# Mutating a minibinder against an MmyB-like ligand-binding domain

The target is an MmyB-like transcription regulator ligand binding domain-containing protein from Streptomycetaceae.

Target sequence: MRPGLPLILDRLHDVPAQVVSDLGDALAQNPMAAAVFGDLSAVPPAARNIALRRFAAPELRTRFPAEQHEAIARAHVANLRAAHAARPEDPRIAELLHQLRSNGAEFEDLWSRHEVVVRRSSRKTVPHPAVGPLDLEREVLAAAGEGQPLLVHTARAGSEAASRLDLLRGLGAETDATRD

Starting binder: MKFEFDDNGMTVIIKYDDDTYEVRASADVSEEEEAFLVKLANAIAKGLENEEFREKLKEKGKNSKSFTLKELVDILKEVLGDIDLLDEDFLDN

Co-folded model of the target and the binder:
């Protein structure tokens, strides 16, 4: 991870922010991202990859509407097929594919269909058990050369999502104090 | 906007609304064609991030009932320059 990204994450305390790899690994997140998307420290290392989480930890997928589950799964498969086609000898991709194939029939079924889905959404609704739905906009801040985008999520000023993020910020502060 | 192409055993569906897009491509056939589909879908996605491509795509859709994948690729090349699709014979077959 680039040295400047942890410093940026430390300064973005009011918005959910994450650093990911180009293969879907969650490398870092700030406290607001943990509050919105779940605490990575509570997730097994194998499930910290977004694709492995989708296929190897199905109990975590209920955070999204059911009608989105297949589209999200197809997008992960399509991303991995593109990476594999571009870098067939990359050991990180080979290891990830091995883990995905060993976790059940769903991944292998999608992989065998030869379908490609490329999807970008700057808006998403993230369901949250404590504060309700969060209508967030995602900004992708790509740094040249490393393939480790910084993802920042915002809510429109005056929106219910903005108020719900404020509530989460308060709950997150209490949780951090209790944890210590 | 939405476009659907069903040419030469390939299905390509393109949706774009606001700043959100989805490109879905599939074929009935082999791993060779899969590499082409991956590159095609990624090229279309890259094009959708470009305003000039989006405007040309919208205009072509208004002016033509028989908009083809070959024409789509021609627009991609016009806006993005050379694109690596491996074997464009899949567009003619």
């Amino acid at each position: 991870m680039r040295p400047g990204l942890p410093l940026i994450l430390d300064r973005l305390h009011d918005v959910p922010a994450q650093v990911v790899s180009d293969l879907g690994d969650a490398l870092a997140q700030n406290p607001m991202a943990a509050a919105v998307f779940g605490d990575l420290s509570a997730v097994p290392p194998a499930a910290r990859n977004i694709a492995l989480r989708r296929f190897a930890a199905p109990e975590l997928r209920t955070r999204f509407p059911a009608e989105q589950h297949e589209a999200i799964a197809r997008a992960h498969v399509a991303n991995l097929r593109a990476a594999h086609a571009a870098r067939p000898e990359d050991p990180r991709i080979a290891e990830l594919l091995h883990q995905l194939r060993s976790n059940g029939a769903e991944f292998e079924d999608l992989w065998s269909r030869h379908e490609v889905v490329v999807r970008r959404s700057s808006r998403k609704t993230v369901p949250h058990p404590a504060v309700g739905p969060l209508d967030l906009e995602r900004e992708v801040l790509a740094a040249a050369g490393e393939g480790q985008p910084l993802l920042v999520h915002t809510a429109r000023a005056g929106s219910e999502a903005a108020s719900r993020l404020d509530l989460l910020r308060g709950l997150g502060a209490e949780t951090d104090a209790t944890r210590d | 906007m939405k476009f659907e192409f069903d040419d030469n055993g390939m299905t390509v569906i393109i949706k774009y609304d606001d700043d959100t897009y989805e490109v879905r491509a599939s074929a009935d056939v082999s791993e060779e064609e899969e590499a082409f589909l991956v590159k095609l879908a990624n090229a279309i996605a890259k094009g959708l991030e470009n305003e000039e491509f989006r405007e040309k795509l919208k205009e072509k859709g208004k002016n033509s009932k028989s908009f083809t994948l070959k024409e789509l690729v021609d627009i991609l090349k016009e806006v993005l320059g050379d694109i690596d699709l491996l074997d464009e014979d899949f567009l003619d077959n």

All structures and binding outcomes here are computed predictions, not laboratory measurements.

## 1. Arg24Val/Ala25Ser

What does Arg24Val/Ala25Ser do in the binder's third strand?

The candidate falls far behind the starting design in the prediction. Originally, Arg24 lies against target Val117 and the like-charged Arg74, while Ala25 forms a backbone hydrogen bond with target Val116. The mutant cannot be placed reliably. Valine may be too short to cover this surface, or serine may disturb the strand pairing, but their effects cannot be separated.

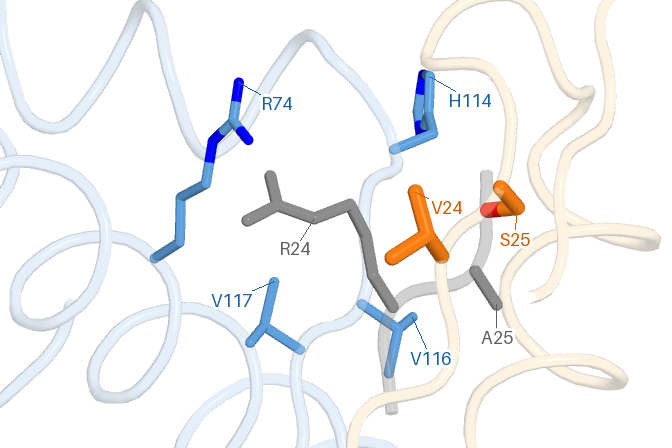
Arg24Val/Ala25Ser overlaid on the earlier pose, with old side chains gray, new ones orange, and target Arg74, His114, Val116 and Val117 blue. Each close-up shows one of several predicted models, with close polar atoms joined by dashes; the text counts only contacts that most of the models share.

## 2. Asp19Gln

How does Asp19Gln fare in a binder loop?

It is strongly disfavored by the calculation. Asp19 only grazes target Arg120, yet with glutamine no dependable binding position emerges. So slight a contact does not explain the loss, though aspartate may help through its charge or by shaping the loop.

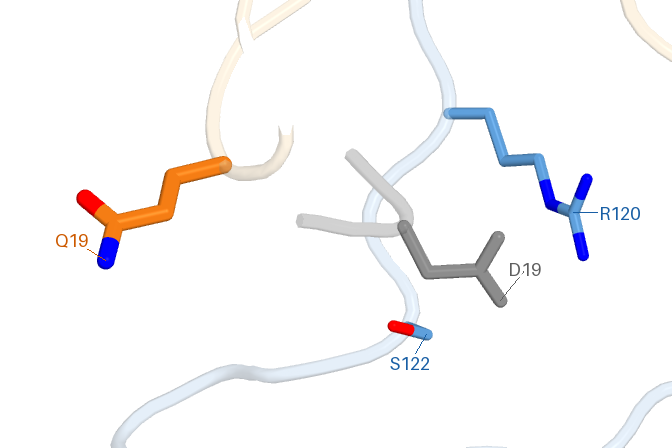
Asp19Gln overlaid on the earlier pose, with target Arg120 and Ser122.

## 3. Glu49Arg

What follows when Glu49Arg reverses a charge in the binder's first helix?

The candidate underperforms in silico. Glu49 sits just within reach of target Arg120, and after the mutation the binder's placement is uncertain. Repulsion between the two arginines is a plausible cause.

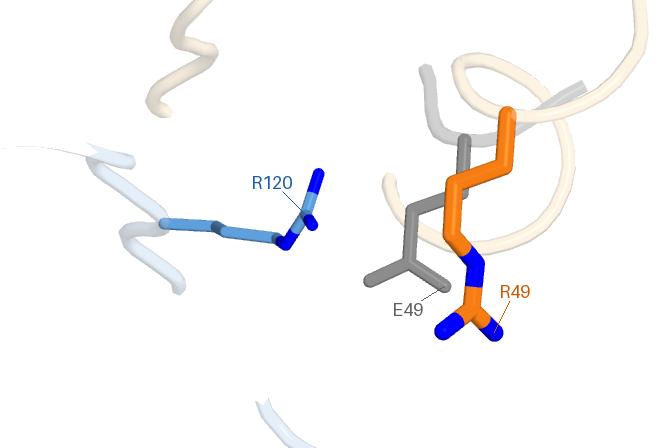
Glu49Arg with target Arg120.

## 4. Ala41Trp

How does the same helix respond to Ala41Trp?

This candidate comes out far behind in the prediction, so the starting design stays. Ala41 lightly touches target Val116 and Val118, whereas the tryptophan variant has no well-defined complex. Although valines make a hydrophobic surface, there is probably too little room here for such a large ring.

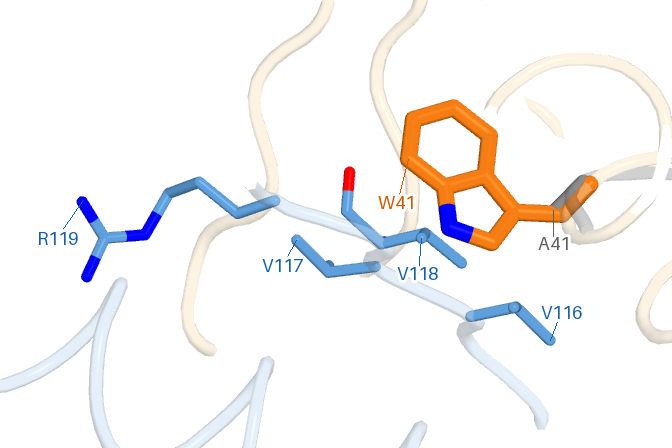
Ala41Trp overlaid on the earlier pose, with target Val116 through Arg119.

## 5. Thr20Asp

What comes of Thr20Asp in the binder's third strand?

It outperforms the starting design in silico and becomes the best design so far. Thr20 rests only against target Ser121. Asp20 fits against target Arg120, Ser121 and Ser122, and hydrogen-bonds to both the backbone and side chain of Ser122. A short carboxylate is a good acceptor for backbone amides and hydroxyls, which likely explains why it suits this polar stretch.

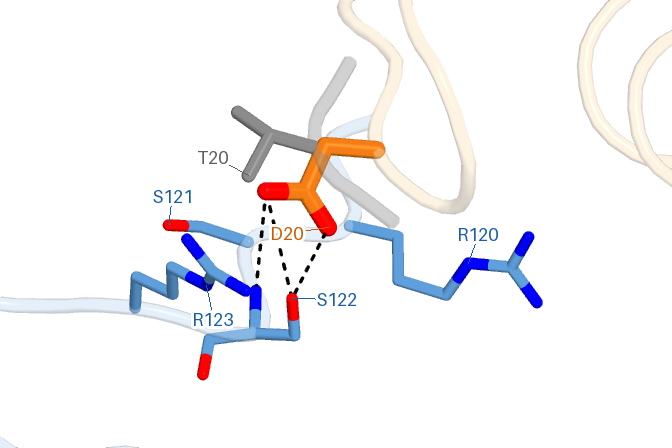
Thr20Asp with target Arg120, Ser121, Ser122 and Arg123.

## 6. Glu22Ser

Does shortening a side chain on that strand, with Glu22Ser, matter?

The calculation rates it about level with the best design so far, and Glu22 stays. Glutamate lies against target Val117 and Arg119, while serine only skims these and Val118. The longer side chain's contacts apparently add little to predicted binding.

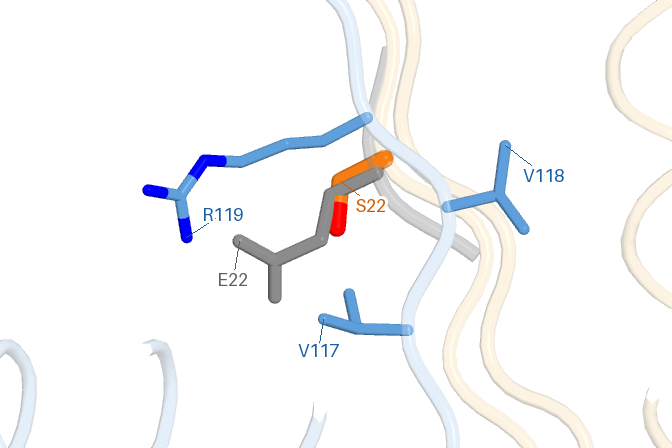
Glu22Ser with target Val117, Val118 and Arg119.

## 7. Tyr21Trp

What happens when Tyr21Trp enlarges an aromatic ring on the strand?

Little changes in silico, and the mutation is not kept. Like tyrosine, tryptophan contacts target Arg119 and Arg120 and pairs with the Arg120 backbone. It also reaches target Val118, but binder Ala45 loses its contact with that valine, so gain and loss may cancel.

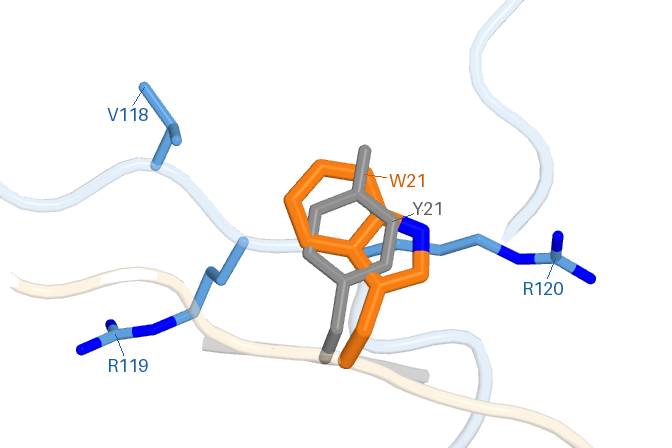
Tyr21Trp with target Val118, Arg119 and Arg120.

## 8. Glu49His

How does Glu49His, in the first helix, compare with the best design so far?

The two finish about even in the prediction, and Glu49 remains. In this background the glutamate forms a salt bridge with target Arg120. Histidine merely brushes that arginine, while binder Tyr21 gains contact with target Val118. The bridge seems dispensable, and a mostly neutral histidine would avoid the repulsion suspected for Glu49Arg.

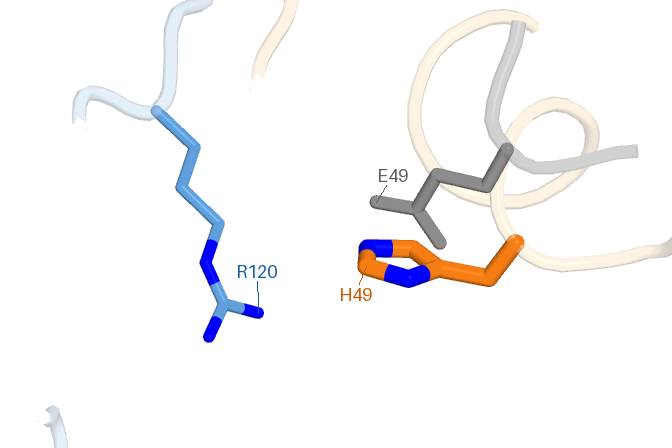
Glu49His with target Arg120.

## 9. Asp20Leu

What does Asp20Leu do by making this strand position hydrophobic?

It underperforms by a wide margin in silico. Leucine touches only target Ser121, giving up aspartate's contact with Arg120 and its hydrogen bonds to Ser122. The two side chains branch similarly, which suggests that the carboxylate matters more than the shape.

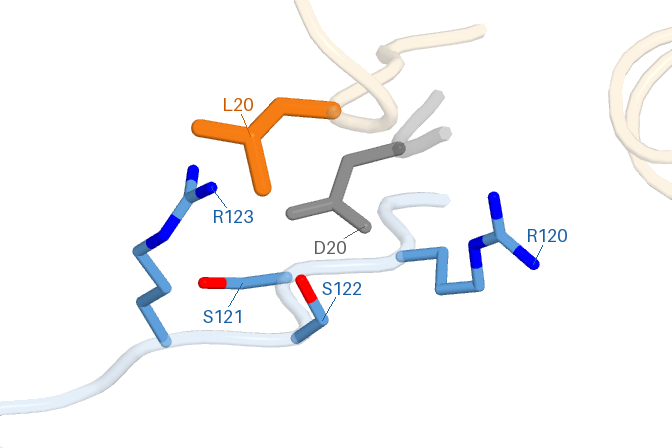
Asp20Leu with target Arg120, Ser121, Ser122 and Arg123.

## 10. Glu34Lys

How does the charge reversal Glu34Lys play out in the first helix?

The calculation heavily disfavors it. Glu34 lies against target Arg81, forms a salt bridge with it and hydrogen-bonds to target His114. With lysine, the binder has no reliable placement, probably because an attraction to Arg81 has turned into a repulsion.

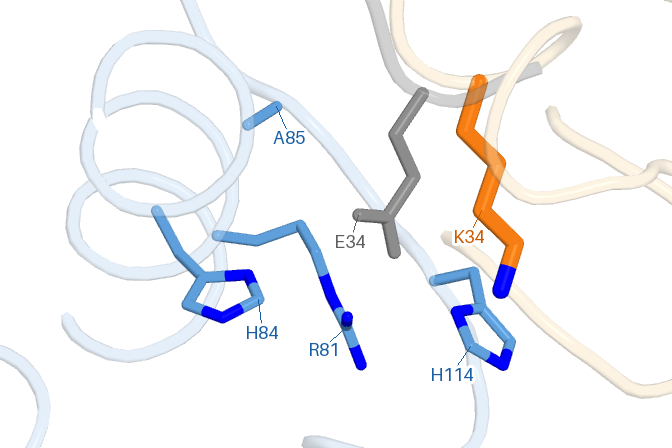
Glu34Lys overlaid on the earlier pose, with target Arg81, His84, Ala85 and His114.

## 11. Tyr21Phe/Asn42Asp

What results from changing strand and helix together with Tyr21Phe/Asn42Asp?

The prediction is essentially a tie, and neither mutation is carried forward. Phe21 keeps the contacts with target Arg119 and Arg120, including the backbone hydrogen bond, and adds Val118. Binder residue 42 hardly reaches target Val118 in either form. Unless the mutations offset each other, neither the lost hydroxyl nor the added charge seems to matter much.

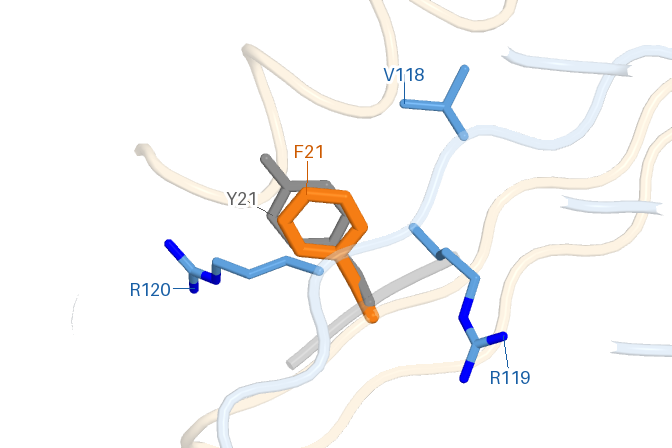
Tyr21Phe with target Val118, Arg119 and Arg120.

## 12. Val23Ile/Val29Ser

Where does Val23Ile/Val29Ser, in the third strand and the following loop, leave the binder?

It comes out ahead in the prediction, and both mutations join Asp20 in the best design so far. Ile23 keeps valine's backbone hydrogen bond with target Val118. Val29 grazes target His114, while Ser29 has no lasting target contact. Elsewhere, binder Tyr21 gains contact with target Val118 as binder Ala45 loses it.

These contacts do not clearly explain the gain. Isoleucine might improve local packing, or serine might suit the loop, but neither can be credited alone.

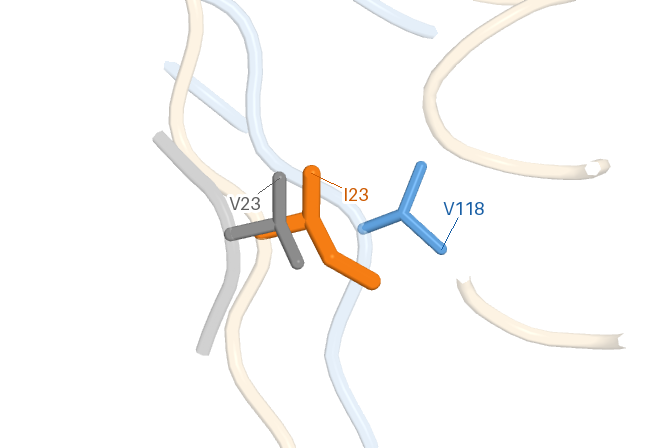
Val23Ile with target Val118.

## 13. Asp19Pro/Asn42Asp

What is the effect of Asp19Pro/Asn42Asp, in a loop and the first helix?

The pair greatly underperforms in silico. In the best design so far, Asp19 hydrogen-bonds through its backbone to target Arg120, and Asn42 just brushes target Val118. The mutant's position on the target is unresolved. Proline, which removes a charge and constrains the backbone, is the likelier cause, since candidate 11 carries Asn42Asp with little change.

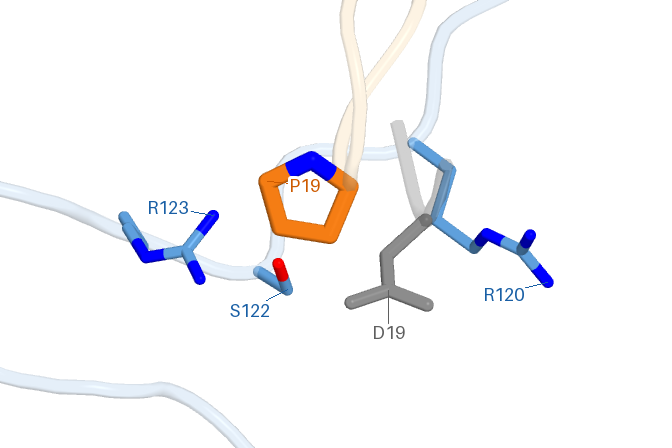
Asp19Pro overlaid on the earlier pose, with target Arg120, Ser122 and Arg123.

## 14. Asp19Leu

How does Asp19Leu alone fare in that loop?

It lands far behind in the prediction. No trustworthy complex forms, so the fate of the backbone hydrogen bond to target Arg120 is unknown. Candidates with glutamine, proline and leucine here all drop sharply, suggesting that aspartate supports the loop's shape, supplies useful negative charge near the target's arginines, or both.

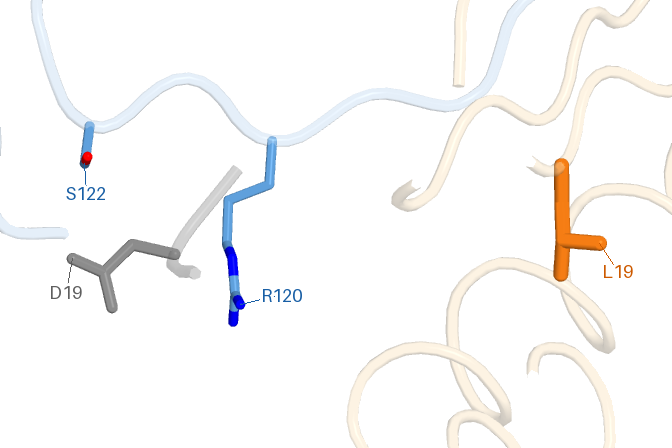
Asp19Leu overlaid on the earlier pose, with target Arg120 and Ser122.

## 15. Ser26Asp

What happens when Ser26Asp adds an acid to the third strand?

The mutation is sharply disfavored by the calculation. Ser26 sits against target Glu115, and the aspartate variant cannot be positioned with any certainty. Two neighboring carboxylates probably repel: even on an arginine-rich surface, the nearest charge can be negative.

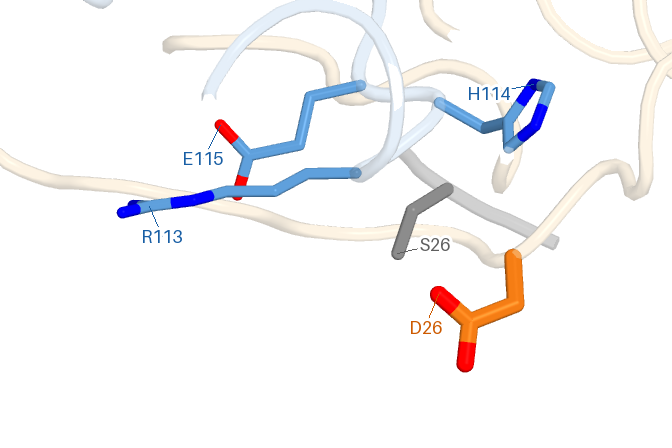
Ser26Asp overlaid on the earlier pose, with target Arg113, His114 and Glu115.

## 16. Arg24Tyr

What does Arg24Tyr change on the same strand?

The calculation favors it, making this candidate the best design so far. Before the mutation, Arg24 forms a salt bridge with target Glu115 but sits near the positive target Arg74. Tyr24 instead lies across target Arg74, Ala78, Glu115 and Val117. Binder Asp18 also regains a salt bridge with target Arg123, while binder Glu22 loses contact with target Val117.

Broader packing and relief of repulsion probably outweigh the lost bridge. Valine also removes the charge in candidate 1, so the ring's size may matter, although Ala25Ser clouds that comparison.

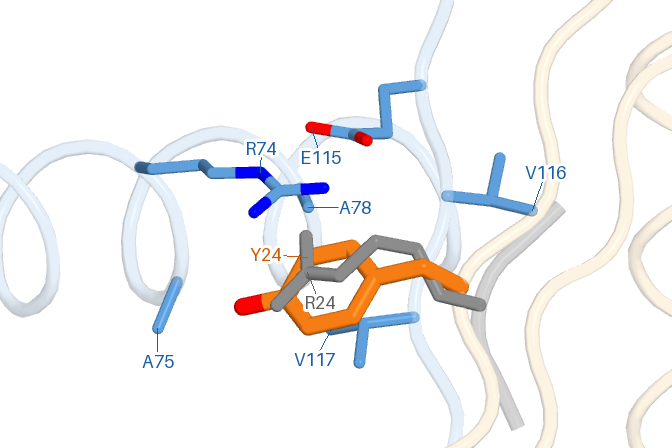
Arg24Tyr with target Arg74, Ala75, Ala78 and Glu115 through Val117.

## 17. Tyr21Phe

How does the strand mutation Tyr21Phe perform by itself?

It roughly matches the best design so far in silico, and Tyr21 is retained. Both rings contact target Val118, Arg119 and Arg120, and the backbone hydrogen bond with Arg120 persists. The hydroxyl therefore appears to contribute little.

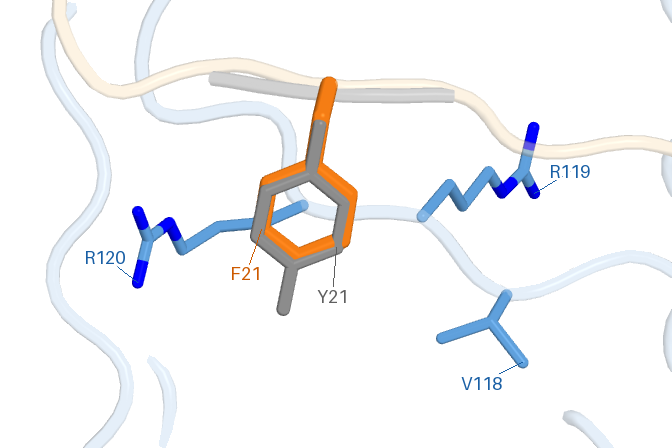
Tyr21Phe with target Val118, Arg119 and Arg120.

## What the target wants from a binder

The best design overall is candidate 16, carrying Thr20Asp/Val23Ile/Arg24Tyr/Val29Ser. It comes out far ahead of the start in the prediction, with a confidently modelled interface.

Final binder: MKFEFDDNGMTVIIKYDDDDYEIYASADSSEEEEAFLVKLANAIAKGLENEEFREKLKEKGKNSKSFTLKELVDILKEVLGDIDLLDEDFLDN

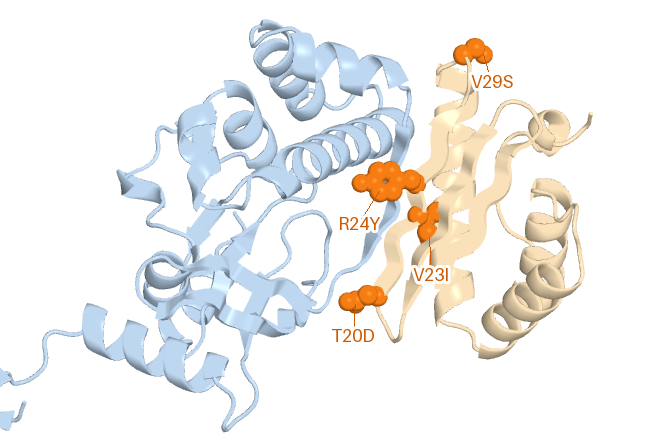
The final complex, with the target pale blue, the binder pale orange and side chains that differ from the start as orange spheres.

The predictions favor a binder strand whose residues 21, 23 and 25 pair, backbone to backbone, with target Arg120, Val118 and Val116. Along it, they prefer aspartate at 20 to hydrogen-bond with target Ser122, and tyrosine at 24 to cover the patch around target Arg74 and Val117. Tyrosine, phenylalanine and tryptophan serve about equally at 21, and position 22 tolerates serine. Binder Ile23 and Ser29 are favored as a pair.

Beyond the strand, the calculations favor keeping Asp19 in the loop by target Arg120, Glu34 opposite target Arg81 and His114, and a small residue at 41 against target Val118. Binder Val38 contacts target Ala82 and Val116, and binder Asp18 and Glu31 form salt bridges with target Arg123 and Arg81, though no candidate tests these positions.

The predictions argue against positive charge at binder positions 34 and 49, negative charge at 26, a bulky ring at 41, and replacing the aspartates at 19 and 20.